# A nanobody against a YlbF family regulator

The target is a YlbF family regulator from unclassified Spirochaetota.

Target sequence: MEEILKRANELGLLLKKTKAFSEFESISKEVESDPDASALLKKYNEIAETIQRKYELNSPIESYEKEMFRSLTEVVVSNELLRKYIKARDQYMELLLKIYEEIKDIT

Starting nanobody, numbered sequentially: DVQLQESGGGLVQAGGSLRLSCAASGSALFILPMGWWRQAPGKEREFVARIDRLGDTELADSVKGRFTISIDSAENTLALQMNRLKPEDTAVYYCFATSNRRYWGQGTQVTVSS

All structures and outcomes here are computed predictions, not experimental measurements.

## The binder's CDR loops

With D52E+D56G, predicted affinity decreases relative to the starting design, which remains the working design. The substitutions lengthen one CDR2 acid and remove another, but neither nanobody docks convincingly, so contacts offer no explanation.

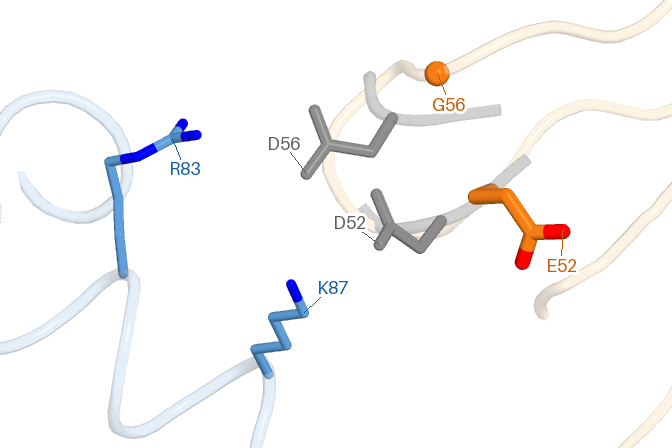
D52E+D56G with target Arg83 and Lys87; close-ups show old side chains in gray, new ones in orange and target residues in blue. Throughout, dashed lines are the polar contacts of just the one model drawn; a bond that most other predictions lack is treated as absent in the text.

Judged against the working design, P33S+S99Y confers improved predicted binding and is adopted. A defined pose emerges, with Tyr99 of CDR3 hydrogen-bonding to target Gln52 and Ser33 of CDR1 grazing target Glu94. The tyrosine's longer reach may help, though neither substitution is isolated.

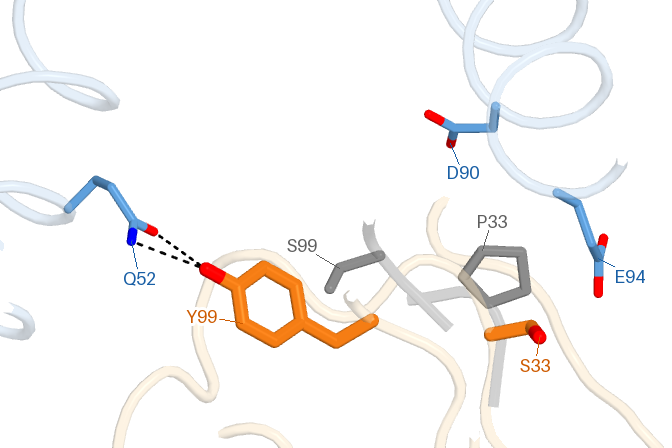
P33S+S99Y with target Gln52, Asp90 and Glu94.

The F30Y+M34L+R53V mutant should bind less tightly than the working design and is dropped. Binder Phe30 had packed against target Ala48, Ile51 and Gln52, while binder Arg53 paired with target Asp90 despite the nearby positive Arg89. Binder Met34 made no steady contact. The pose becomes uncertain, obscuring which change matters.

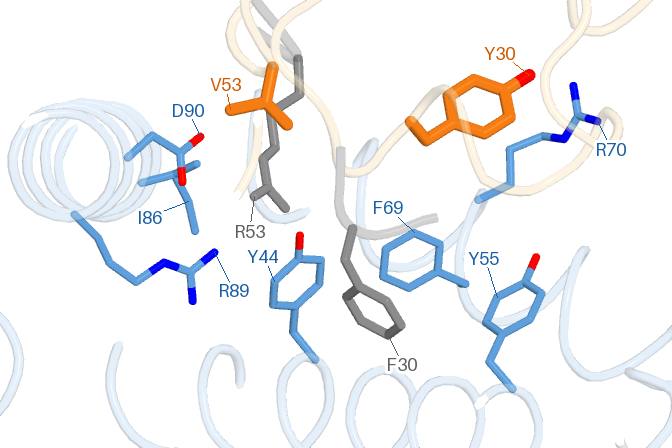
F30Y and R53V, overlaid on the earlier pose, with target Tyr55, Phe69, Arg89 and Asp90.

L32F is predicted to leave the nanobody far better able to bind, and it joins the working design. Binder Leu32 lay against target Met93; in a shifted pose, Phe32 packs on target Tyr55. Binder Ile31 gains target Ile51 and Gln52, and binder Phe30 reaches target Lys66, while binder Gly26 and Leu29 give up contacts. The aromatic ring seems to reseat CDR1 more favorably.

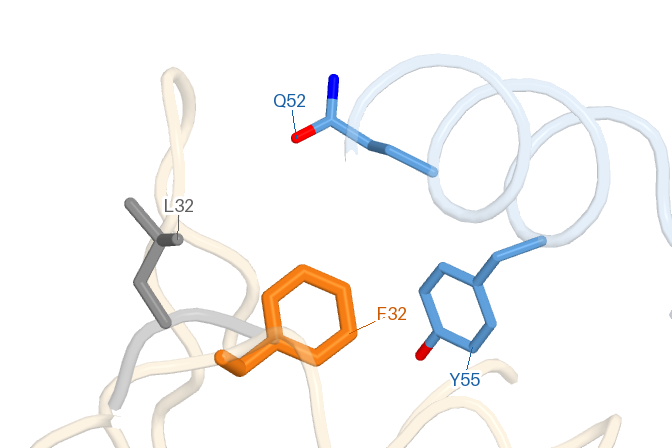
L32F with target Gln52 and Tyr55, the old binder overlaid on the new pose.

## The target's hydrophobic and charged patches

Predicted affinity falls sharply following R53H+Y99L, so the working design stands. Binder Arg53 had formed a salt bridge with target Asp90. Binder Tyr99 had packed on target Ala48 and Gln52, with a backbone hydrogen bond to target Arg89. Losing charge and aromatic surface together may explain why no reliable pose remains.

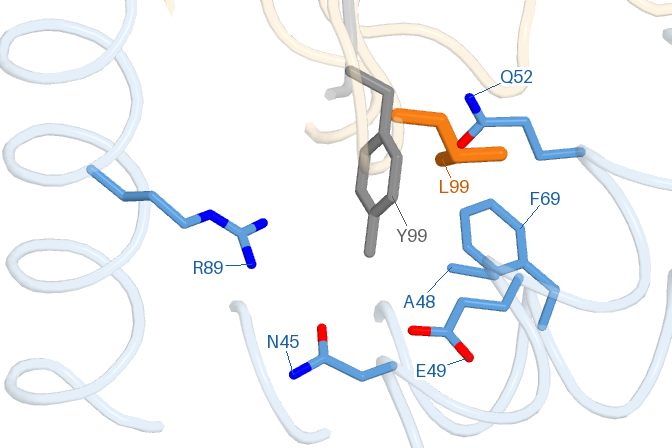
Y99L with target Ala48, Gln52 and Arg89.

Against the working design, A28S+F30L confers essentially no change in predicted binding and is not kept. Binder Ala28 packed on target Tyr55, which Ser28 only brushes. Binder Leu30 retains the phenylalanine's contacts with target Lys66 and Phe69, exchanging Ile51 for Arg70. Small gains and losses elsewhere may balance, and this patch apparently accepts an aliphatic side chain.

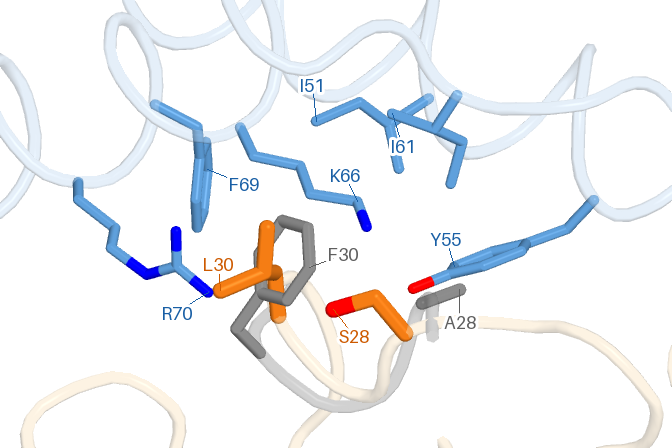
A28S+F30L with target Ile51, Tyr55, Lys66, Phe69 and Arg70.

The S27G+R53K+D56T mutant should bind much less tightly than the working design and is discarded. Binder Ser27 only skimmed target Lys66, and lysine preserves the charge at binder position 53. Threonine, however, cannot reproduce binder Asp56's salt bridges to target Arg83 and Lys87, a plausible contributor to the loss of a defined pose.

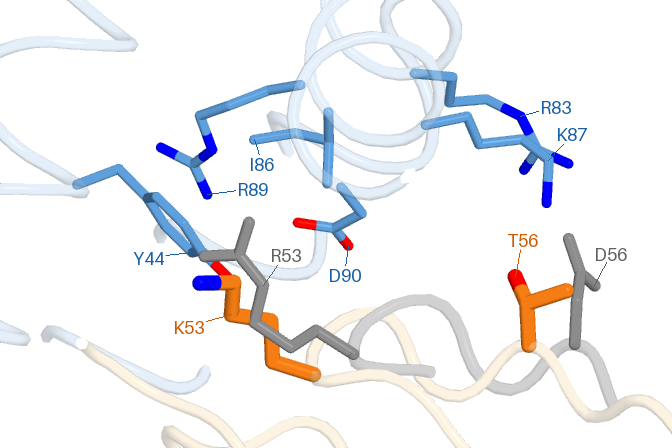
R53K and D56T with target Arg83, Lys87, Arg89 and Asp90.

F32H+R101Y+Y103V is expected to leave the nanobody far less able to bind and is set aside. Binder Phe32 had packed on target Tyr55, while binder Arg101 and Tyr103 held target Glu56 by a salt bridge and a hydrogen bond, respectively. Docking becomes uncertain, perhaps because a more polar ring arrives just as this acid loses its partners.

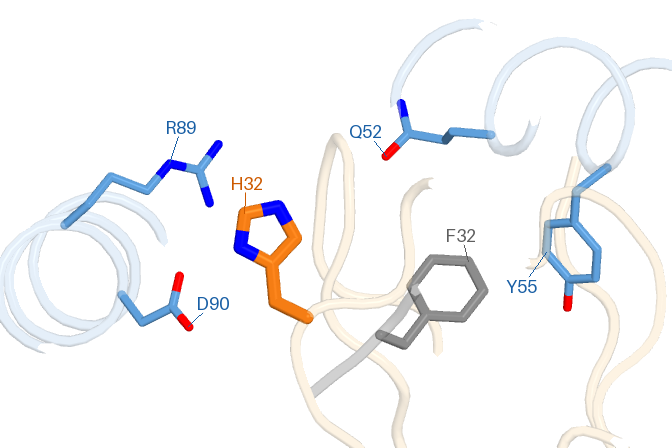
F32H, overlaid on the earlier pose, with target Gln52 and Tyr55.

## CDR3 and its neighbors around target Gln52

Relative to the working design, modelled affinity decreases with N100Q, which is not retained. Binder Asn100 hydrogen-bonded to target Gln52; the longer glutamine bonds to target Glu49 instead. Binder Tyr99 also loses its backbone bond to target Arg89, suggesting that one extra methylene disturbs the loop.

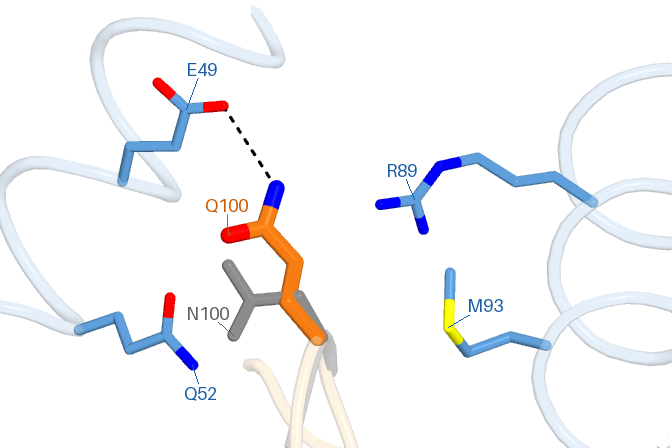
N100Q with target Glu49, Gln52 and Arg89.

Compared with the working design, N100S confers greatly diminished predicted binding, so asparagine stays. Binder Ser100 loses the bond to target Gln52 and makes only glancing contact with target Leu97 and Glu101. The backbone bond from binder Tyr99 disappears again. With both longer and shorter polar replacements faring worse, asparagine's geometry seems to matter.

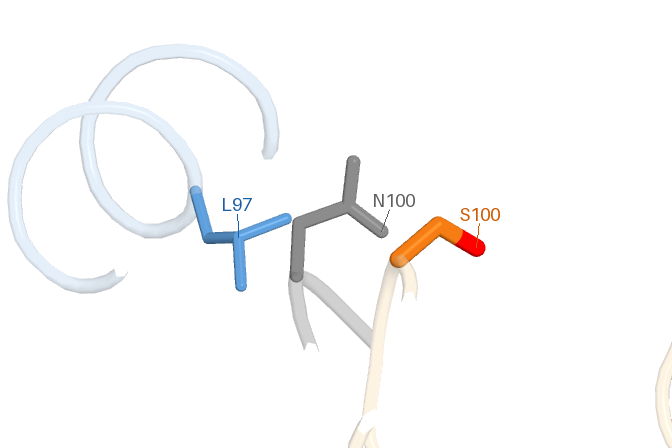
N100S with target Leu97, the old binder overlaid on the new pose.

The R53I+D56E+N100R mutant should bind far less tightly than the working design and is passed over. Binder Ile53 trades the salt bridge with target Asp90 for packing on target Ile86. Binder Glu56 still pairs with target Arg83 and Lys87, and binder Arg100 leaves target Gln52 for target Glu56. These contacts look reasonable, but the pose shifts and binder Phe30 and Ile31 lose packing, which may outweigh them.

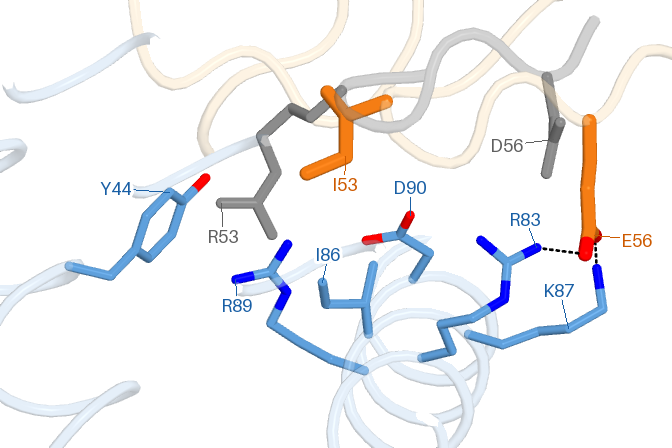
R53I and D56E with target Arg83, Ile86, Lys87 and Asp90.

## The loops across the target's helical face

S33P is predicted to leave the nanobody much less able to bind, and the working design keeps serine. Binder Ser33 had no steady contact, and Pro33 merely grazes target Glu94. The pose shifts, however: binder Leu29 returns to target Ile51 and Phe69, while the contacts gained with L32F by binder Phe30 and Ile31 vanish. In this background, proline's rigid backbone seems to favor the earlier CDR1 arrangement.

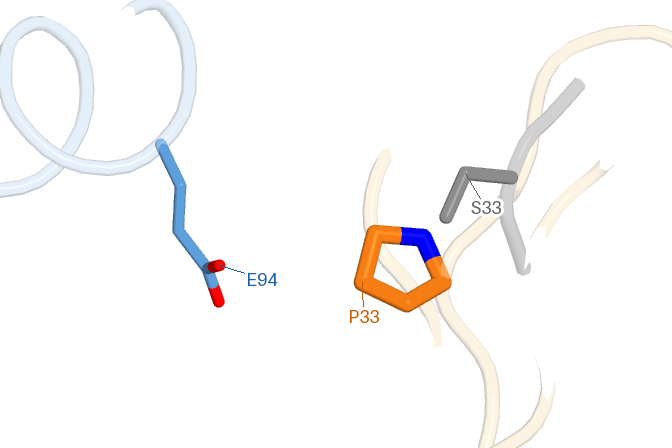
S33P with target Glu94.

Computed affinity drops steeply from that of the working design following S27A+R50Y+R102N, which is dropped. Binder Ser27 contributed little contact, but binder Arg50 and Arg102 both formed salt bridges with target Glu94, and the latter also packed on target Leu97. The neutral replacements cannot balance that acid, which may be why no convincing pose survives.

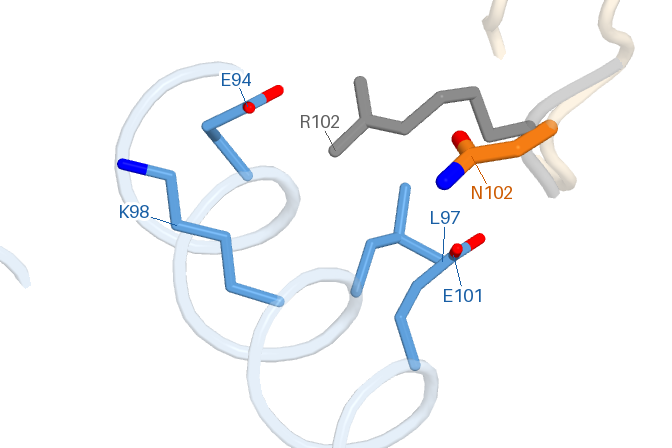
R102N, overlaid on the earlier pose, with target Glu94 and Leu97.

Judged against the working design, R53I+Y99L confers much weaker predicted binding and is not adopted. Again binder Arg53's pairing with target Asp90 goes together with binder Tyr99's packing on target Ala48 and Gln52, and docking is unresolved. Leu99 is common to both such mutants, which casts suspicion on it without isolating it.

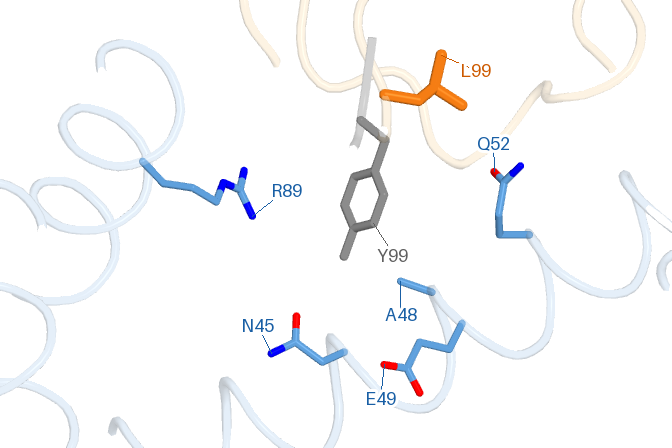
Y99L with target Asn45, Ala48, Gln52 and Arg89.

The F30D+Y99H mutant should bind far less tightly, leaving the working design unchanged. Binder Phe30 had covered target Ile51, Lys66 and Phe69, and binder Tyr99 target Ala48 and Gln52. Neither replacement holds a steady contact, and binder Ile31 loses packing as the pose shifts. A carboxylate probably suits the largely hydrophobic patch poorly, though the histidine may share responsibility.

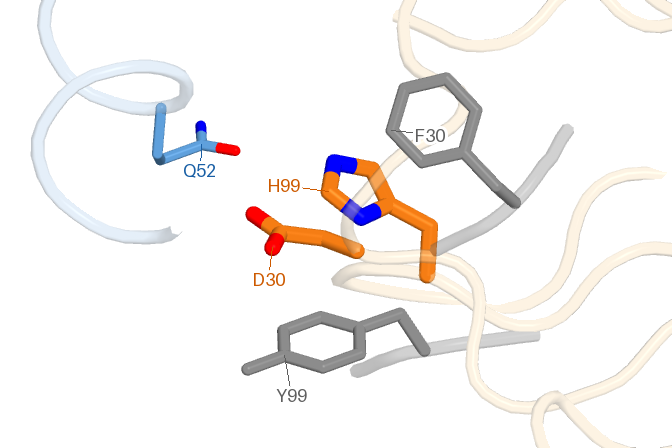
F30D+Y99H with target Gln52, the old binder overlaid on the new pose.

F30Y+S33P+R53V is expected to leave the nanobody better able to bind, and it becomes the working design. Binder Tyr30 keeps the phenylalanine's packing, adding a hydrogen bond to target Arg70 and a backbone bond to target Tyr55. Binder Pro33 packs on target Asp90, where serine had no steady partner. Binder Val53 gives up the salt bridge to that acid, escapes the like charge of target Arg89, and packs on target Phe69. Binder Phe32 moves from Tyr55 to that same ring, and binder Tyr99 gains a hydrogen bond to target Asn45.

Each of these substitutions appeared earlier in a poorer mutant, so their value seems to depend on context. Perhaps valine and proline fit together once Phe32 is present, but none can take sole credit.

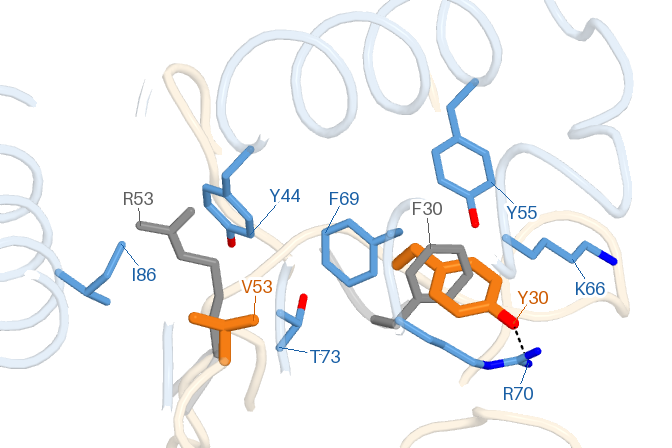
F30Y and R53V with target Tyr55, Lys66, Phe69 and Arg70.

## What the target wants from a binder

The best design overall carries F30Y+L32F+R53V+S99Y, with its original Pro33 restored. It has a confidently modelled interface and is predicted to bind far better than the start.

Final sequence: DVQLQESGGGLVQAGGSLRLSCAASGSALYIFPMGWWRQAPGKEREFVARIDVLGDTELADSVKGRFTISIDSAENTLALQMNRLKPEDTAVYYCFATYNRRYWGQGTQVTVSS

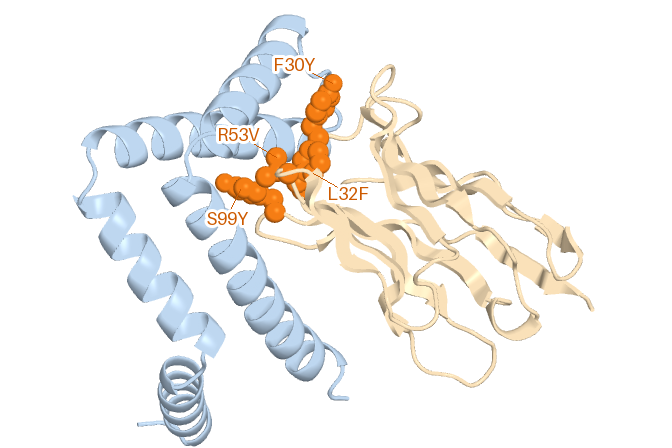
The final complex, target pale blue and binder pale orange, with side chains that differ from the start as orange spheres.

The predictions favor hydrophobic coverage of target Ile51, Tyr55 and Phe69. That means an aromatic ring at binder position 32, the clearest single gain, and a large, mostly nonpolar side chain at 30, where tyrosine can also bond to target Arg70. Around target Gln52, they favor binder Tyr99 for packing and Asn100 for a well-placed hydrogen bond.

Complementary charges surround this core. Binder Asp56 meets target Arg83 and Lys87, binder Arg101 and Tyr103 meet target Glu56, and binder Arg102 meets target Glu94. These were changed only in combinations, so their individual importance is less certain.

The predictions argue against glutamine or serine at binder position 100 and, more tentatively, against an acid at 30, smaller residues at 99 or neutralizing those charges. Binder Pro33 is disfavored as a lone change to the Phe32 design, yet belongs to the best one alongside Tyr30 and Val53, so these positions are best chosen together.